# Reshaping a minibinder for primosomal replication protein N

The starting design was a 76-residue minibinder, rich in lysine and glutamate, with a short loop joining its first two helices. It had no well-defined position on its target, primosomal replication protein N from Betaproteobacteria. All structures and outcomes described here were computed, and none was measured in an experiment.

Target sequence: MNRVVLNAVLVERAALRTTPAGVAVLEMQLQHRSETVEAGVPRTLDFSVDAMAIGEAARTLAAESLGAALRVTGFLAPRSQRSKRVVVHITQVERVPGESASGIR

Starting binder sequence: SKEELERIKKELIAFLKKILDFLDGFSDEEEKRKFIRANRKDFRLLLDWLKKNLTPEEIKEYEKELKKLQKEIENN

In silico complex, binder last:
Amino acid sequence: MNRVVLNAVLVERAALRTTPAGVAVLEMQLQHRSETVEAGVPRTLDFSVDAMAIGEAARTLAAESLGAALRVTGFLAPRSQRSKRVVVHITQVERVPGESASGIR
Amino acid sequence: SKEELERIKKELIAFLKKILDFLDGFSDEEEKRKFIRANRKDFRLLLDWLKKNLTPEEIKEYEKELKKLQKEIENN
């Protein structure tokens, strides 16, 4: 099982492109910000992650405004076969109700 | 170009395999059905492209994956 669910803000997006097979592809950056407790200590998580989407999710994300608050579902995969860096491959996206600004809580 | 075509083939085969891995991972049939329905047109286009552009030898090599996605699209 390789499944990620992440609340994030869409902060950067490449131009939507279509592969020769007609599959929409979108590359983007997501920003996650939350408050949590780790081993009894309060901690703020604030990081960006590279993401990509294909198909319907790509078209949906291409239509979103930068700064949109989203909940994304997907899986982690390496940027390339030899990379230590991972990218979120988005399979499903939905808007987070009542939020359209930066800073997801 | 021939070099660009081969790179695209590899990329699209990798996408095919990623899709199949996700389909095998769903524990909820309704969630799986929604995923397929949201992407049915794109998955059909992917299959059509691969069938058109892969050599007969490549089609035989990936026959299992191609048939599996085709079946999932048709049954959901």
């Amino acid at each position: 099982m390789n499944r990620v669910v992440l609340n994030a803000v869409l902060v950067e997006r490449a131009a939507l492109r279509t592969t020769p097979a007609g599959v929409a592809v979108l590359e983007m950056q997501l920003q996650h910000r939350s408050e949590t407790v780790e081993a009894g200590v309060p901690r703020t998580l604030d990081f960006s992650v590279d993401a990509m989407a294909i198909g319907e999710a790509a078209r949906t994300l291409a239509a979103e405004s930068l700064g949109a608050a989203l909940r994304v579902t997907g899986f982690l995969a390496p940027r390339s076969q030899r990379s230590k860096r991972v990218v979120v491959h988005i399979t499903q996206v939905e808007r987070v109700p009542g939020e359209s600004a930066s800073g997801i809580r | 170009s021939k070099e660009e075509l081969e790179r695209i083939k590899k990329e699209l085969i990798a996408f095919l395999k990623k899709i199949l891995d996700f389909l095998d991972g769903f524990s909820d049939e309704e969630e799986k059905r929604k995923f397929i329905r949201a992407n049915r047109k794109d998955f059909r286009l992917l299959l059509d492209w691969l069938k058109k552009n892969l050599t007969p030898e490549e089609i035989k090599e990936y026959e299992k994956e191609l048939k599996k996605l085709q079946k999932e699209i048709e049954n959901n």

Each round made one replacement in the working design, meaning the best binder up to that point, and compared the variant with it.

## Round 1: Trp49→Met

The call for Trp49→Met, in the binder's second helix, was that predicted binding stayed flat. A flexible, sulfur-containing chain replaced a broad aromatic ring, but neither version could be placed reliably on the target, so there were no contacts to compare. Trp49 stayed.

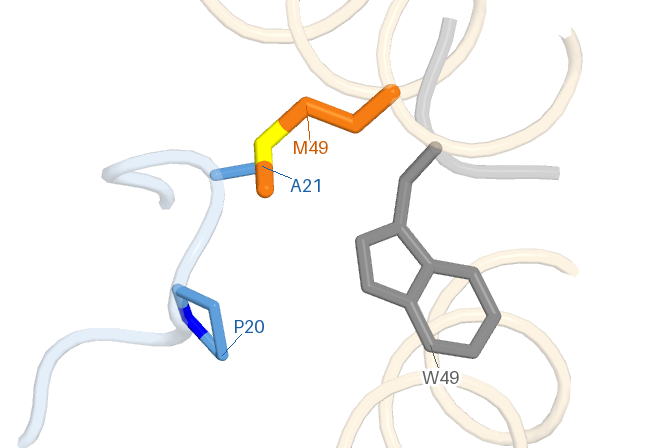
Trp49→Met, with the old side chain in gray, the new one in orange, and target residues Pro20 and Ala21 in blue. These views use one predicted model apiece and draw its polar contacts as dashes; only those that persist from model to model count as bonds in the text.

## Round 2: Trp49→Phe

Introducing Trp49→Phe into the binder left its predicted affinity about the same. Keeping a smaller aromatic ring did no more than methionine to settle the binder on the target, and the starting sequence remained the working design.

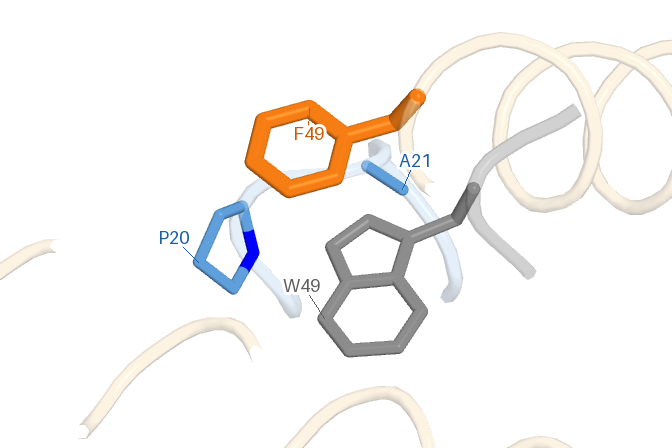
Trp49→Phe beside target residues Pro20 and Ala21.

## Round 3: Glu31→Trp

Glu31→Trp weakened modelled binding to the target. It exchanged a negative charge early in the second helix for a bulky, largely nonpolar ring system. The binder's placement was uncertain before and after, so no particular contact could be blamed. Glu31 was retained.

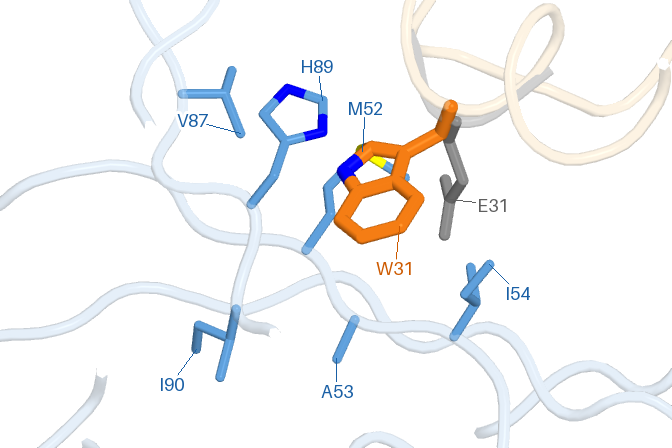
Glu31→Trp, with the old binder overlaid on the new pose, near target residues Met52, Ile54 and His89.

## Round 4: Glu31→Tyr

The binder bearing Glu31→Tyr was predicted to perform like the working design and was not kept. It still lacked a dependable pose. Tyrosine removed the same charge as tryptophan had, which suggested that charge loss alone did not explain the previous decline.

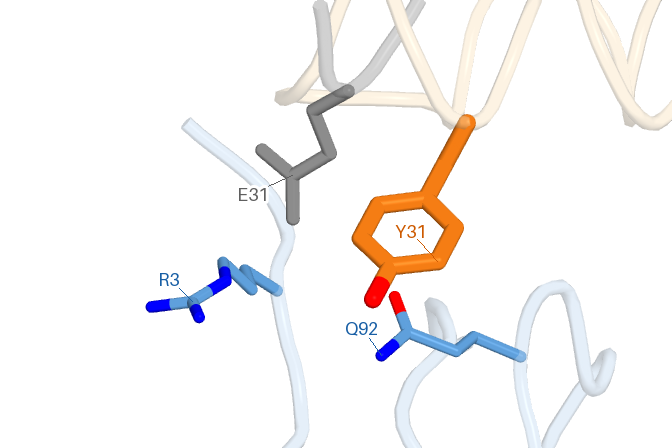
Glu31→Tyr with target residues Arg3 and Gln92.

## Round 5: Lys18→Arg

In the Lys18→Arg variant, the binder's computed hold on the target was essentially unchanged. The replacement preserved a positive charge on the first helix, and the docking remained unresolved. Lys18 stayed, although a tie between two poorly placed binders said little about what the position needed.

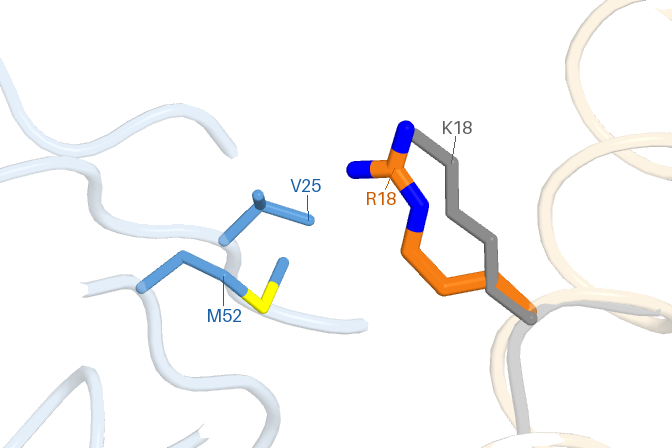
Lys18→Arg near target residues Val25 and Met52, with the earlier binder superimposed on the new pose.

## Round 6: Leu12→Arg

As a variant of the working design, Leu12→Arg was a weaker predicted binder. A long, positively charged side chain took the place of a hydrophobic one on the first helix. Neither model offered trustworthy contacts to explain the decline, and the replacement was dropped.

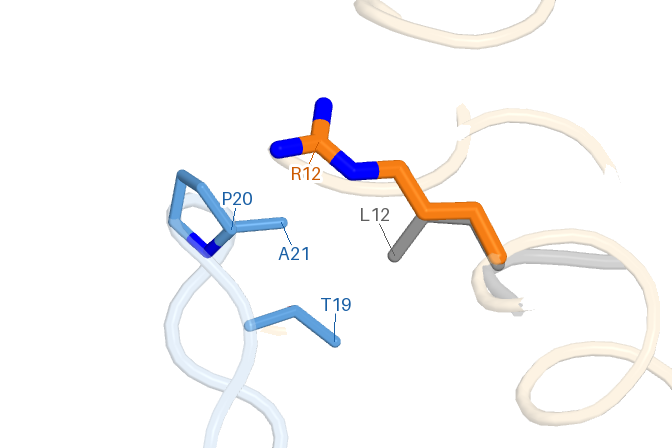
Leu12→Arg by target residues Thr19, Pro20 and Ala21, with the old binder laid over the new pose.

## Round 7: Leu12→Asp

For Leu12→Asp, the call was that predicted binding rose sharply. The previously unsettled binder now took up a defined position, with Asp12 just grazing target Thr19, Pro20 and Ala21, where a strand runs into a loop.

Such light contact did not by itself explain so large a gain. Plausibly, a short acidic side chain suited the threonine hydroxyl and loop backbone better than leucine or arginine did. The variant became the working design.

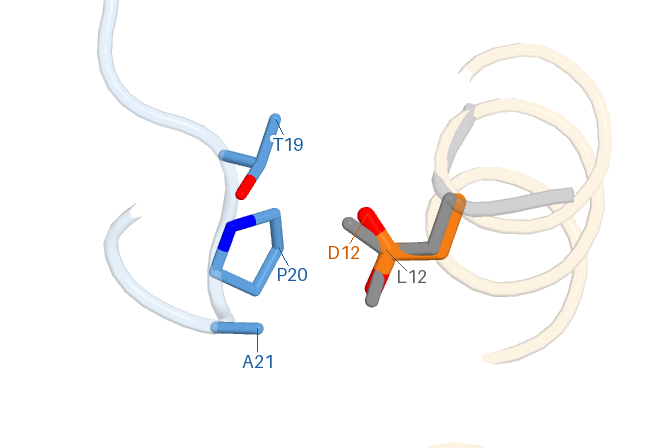
Leu12→Asp at target residues Thr19, Pro20 and Ala21, with the previous binder aligned to the new pose.

## Round 8: Asp12→Trp

Introducing Asp12→Trp greatly decreased the binder's predicted affinity. Aspartate had rested lightly against target Thr19, Pro20 and Ala21, whereas with tryptophan the whole binder lost its defined placement. Added bulk, loss of the carboxylate or both may have been responsible. Asp12 stayed.

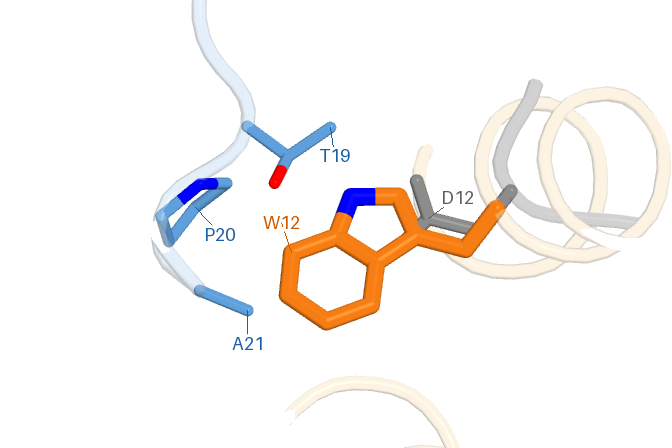
Asp12→Trp next to target residues Thr19, Pro20 and Ala21.

## Round 9: Lys18→Glu

Lys18→Glu severely weakened computed binding. The binder's lysine had formed hydrogen bonds to the backbone of target Arg79 and to target His89, and with glutamate no reliable pose remained. Lysine can donate a hydrogen bond to a backbone carbonyl, which a charged glutamate cannot, so the charge reversal probably removed an anchor. Lys18 was kept.

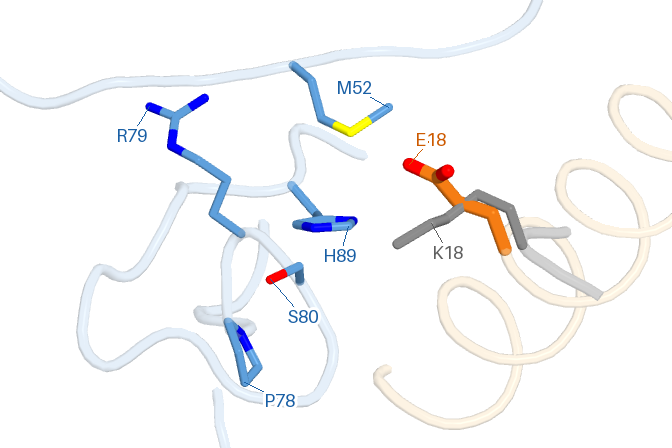
Lys18→Glu among target residues Met52, Pro78, Arg79, Ser80 and His89.

## Round 10: Asp42→Leu

The binder bearing Asp42→Leu underperformed the working design in the prediction. Asp42, on the second helix, had made a salt bridge with target Arg59. Leucine only brushed that arginine and target Ala21, Gly22, Val23 and Glu56. It apparently gave up a charge pair without gaining snug hydrophobic packing in return, and it was set aside.

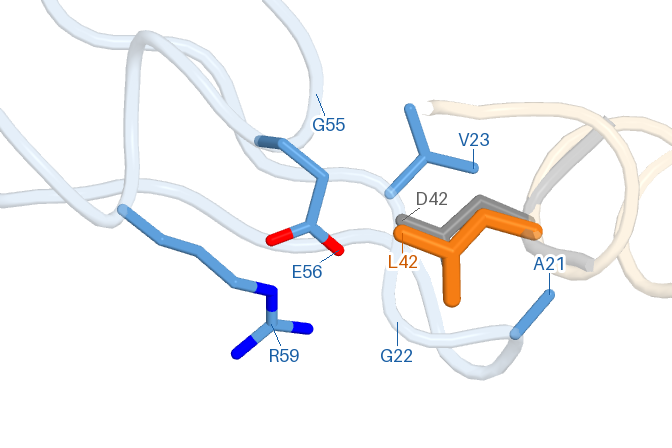
Asp42→Leu with target residues including Ala21, Val23, Glu56 and Arg59.

## Round 11: Asp12→Tyr

In the Asp12→Tyr variant, the binder's modelled hold on the target was weaker. Tyrosine pressed against target Thr19 and Pro20, which aspartate had only skimmed, and binder Leu46 gained packing against target Val23. However, binder Ile8 lost its packing with target Pro20, as did binder Phe15 with target Ile54.

Accommodating the ring may have shifted the first helix, so that closer contact at one position came at a cost to others. The working design kept Asp12.

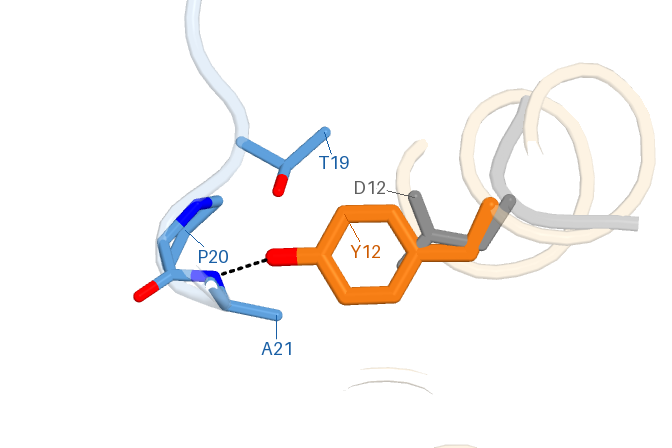
Asp12→Tyr alongside target residues Thr19, Pro20 and Ala21.

## Round 12: Phe35→Trp

Phe35→Trp yielded a stronger predicted binder than the working design. Both the old and new rings reached from the second helix to target Ile54 and Thr91. Since the partners were the same, the larger indole probably covered this patch of the target's strands more fully. Trp35 was carried forward with Asp12.

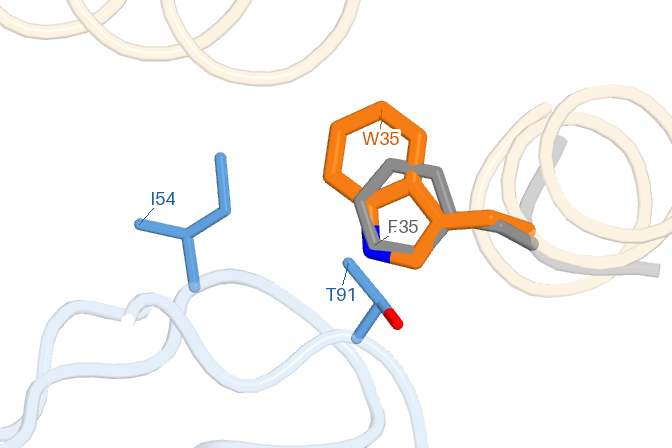
Phe35→Trp against target residues Ile54 and Thr91.

## Round 13: Asn39→Asp

The call for Asn39→Asp was that predicted binding fell steeply. Asn39, on the binder's second helix, had hydrogen-bonded to the backbone of target Glu56. Aspartate also bonded to that backbone and lay against target Gly55 and Glu56, but it brought a negative charge close to the glutamate's own. Elsewhere, binder Lys18 lost its bond to the backbone of target Arg79.

Asparagine and aspartate are nearly the same shape, making charge repulsion the likeliest cause. The neutral amide stayed.

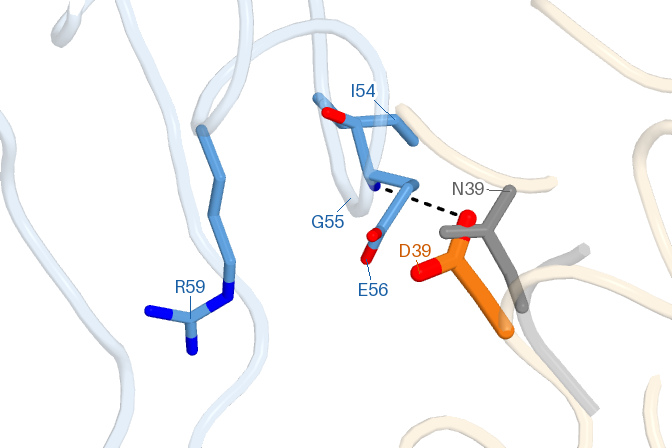
Asn39→Asp near target residues Ile54, Gly55, Glu56 and Arg59.

## Round 14: Asp21→Gly

Introducing Asp21→Gly left the binder's expected affinity roughly unchanged. With either residue, this first-helix position made only glancing contact with target Phe75. The bond from binder Lys18 to the target's Arg79 backbone disappeared here too, suggesting that its loss alone had not caused the steep fall in round 13. Glycine was not adopted.

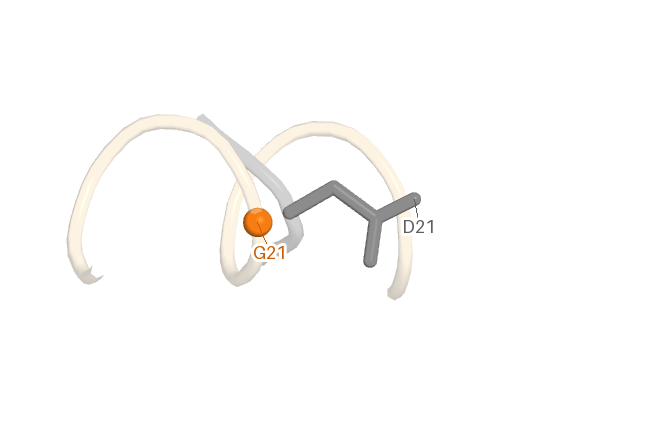
Asp21→Gly, with no target residue near enough to be drawn.

## Round 15: Phe15→Ile

Phe15→Ile greatly strengthened predicted binding. From the first helix, isoleucine nestled against target Thr19, Val23 and Val25, just as phenylalanine had, while binder Lys18 gained packing against target Ile54.

The unchanged partners left the size of the gain partly unexplained. A compact, branched side chain may have fitted these small residues better than a flat ring and let the helix sit closer. Ile15 joined Asp12 and Trp35 in the working design.

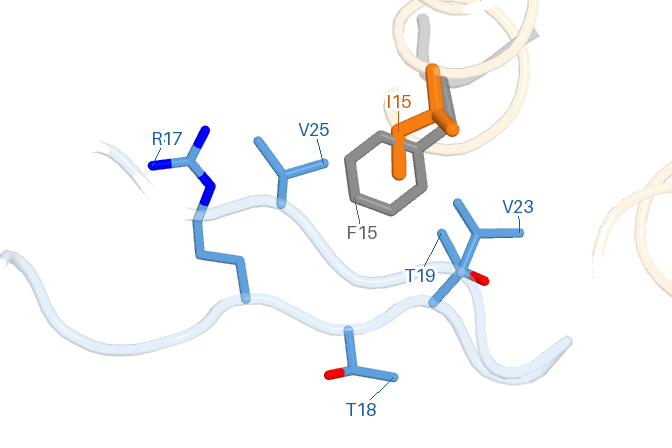
Phe15→Ile facing target residues including Thr19, Val23 and Val25.

## Round 16: Phe22→Trp

The binder bearing Phe22→Trp performed like the working design in the computation. Phe22, late in the first helix, already lay against target Met52, Ile54, Phe75, His89 and Thr91. Tryptophan kept these partners, extended to target Ala53 and Ile90, and hydrogen-bonded to His89. Binder Asp12 also gained a hydrogen bond to target Thr19, and binder Glu31 packed against target Arg3.

The added contacts brought no clear benefit, perhaps because phenylalanine already covered the patch adequately. Phe22 remained.

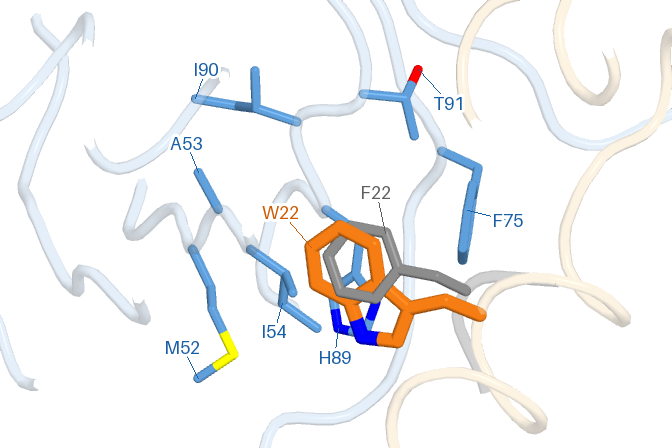
Phe22→Trp over target residues including Met52, Ile54, Phe75, His89 and Thr91.

## Round 17: Ile8→Met

In the Ile8→Met variant, the binder's predicted hold on the target was stronger. Both side chains leaned on target Pro20 from the first helix, and the contact changes lay elsewhere. Binder Glu11 gained packing against that proline, and binder Asp12 gained hydrogen bonds to target Thr19 and the backbone of target Ala21. Binder Lys18 gave up its packing with target Ile54.

The flexible, unbranched methionine may have helped this end of the helix settle around the target's loop. Met8 was carried forward.

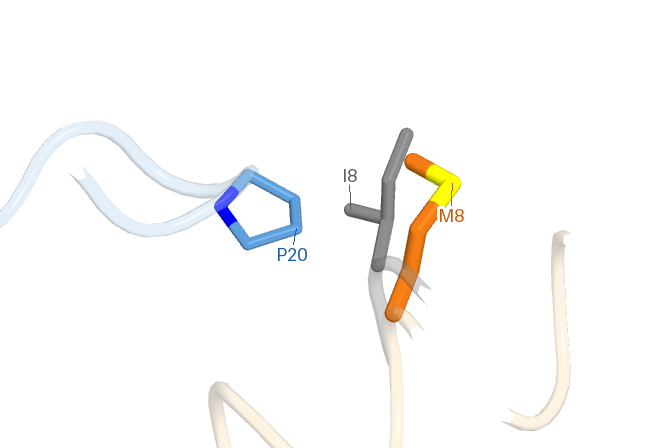
Ile8→Met beside target residue Pro20.

## Round 18: Asp12→Glu

As a variant of the working design, Asp12→Glu was predicted to bind about equally well. Glutamate preserved the hydrogen bonds to target Thr19 and the Ala21 backbone, kept the packing against Pro20 and Ala21, and added packing against Thr19. The tie suggested that the carboxylate mattered more than the exact length of the chain carrying it. Asp12 stayed.

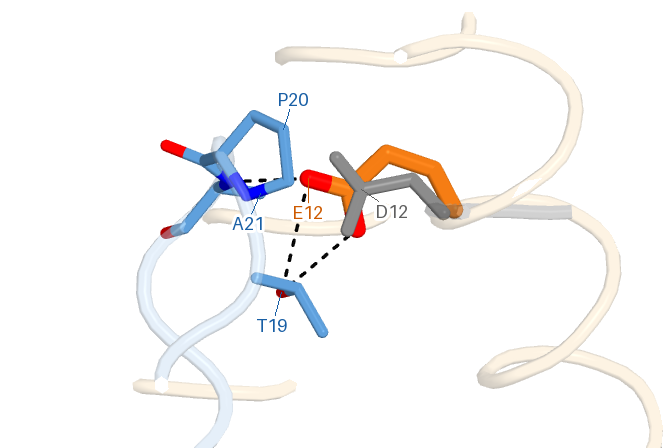
Asp12→Glu with target residues Thr19, Pro20 and Ala21.

## The final design and what the target wants

The best design overall came from round 17 and carried Ile8→Met/Leu12→Asp/Phe15→Ile/Phe35→Trp. It was predicted to bind far better than the start, with a confidently modelled interface.

Final binder sequence: SKEELERMKKEDIAILKKILDFLDGFSDEEEKRKWIRANRKDFRLLLDWLKKNLTPEEIKEYEKELKKLQKEIENN

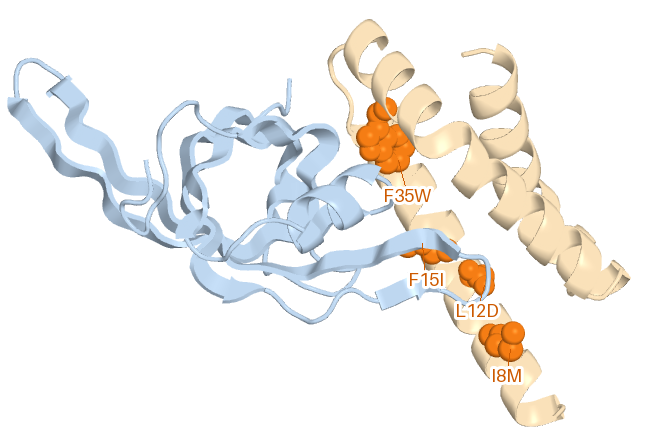
The whole final complex, with the target in pale blue, the binder in pale orange, and the side chains from Ile8→Met/Leu12→Asp/Phe15→Ile/Phe35→Trp as orange spheres.

Around target Thr19, Pro20 and Ala21, the predictions favored an acidic hydrogen-bond acceptor at binder position 12. Aspartate and glutamate both served, while leucine, arginine, tyrosine and tryptophan fared worse. Binder Met8, Glu11, Leu46 and Trp49 packed around the same stretch, with methionine preferred to isoleucine at position 8. Alternatives to Trp49 were tried only before the binder had a defined pose, so those ties did not show it to be dispensable.

Across the target's strands, the predictions favored hydrophobic side chains sized to each patch. Isoleucine beat phenylalanine at binder position 15, against target Val23 and Val25, whereas tryptophan beat phenylalanine at position 35, over target Ile54 and Thr91. Either ring served at position 22. Binder Ile19 and Phe26 added to this packing but were never varied.

Among the polar contacts, the predictions favored keeping binder Lys18 for target His89 and the Arg79 backbone, neutral Asn39 for the target's Glu56 backbone, and acidic Asp42 for target Arg59. In the final model, binder Ser27 also bonded to the backbone of target Asn2, and binder Glu31 formed a salt bridge with target Arg3. The predictions argued against a negative charge at binder position 18 or 39, a leucine in place of the acid at 42, and an aromatic ring at 12.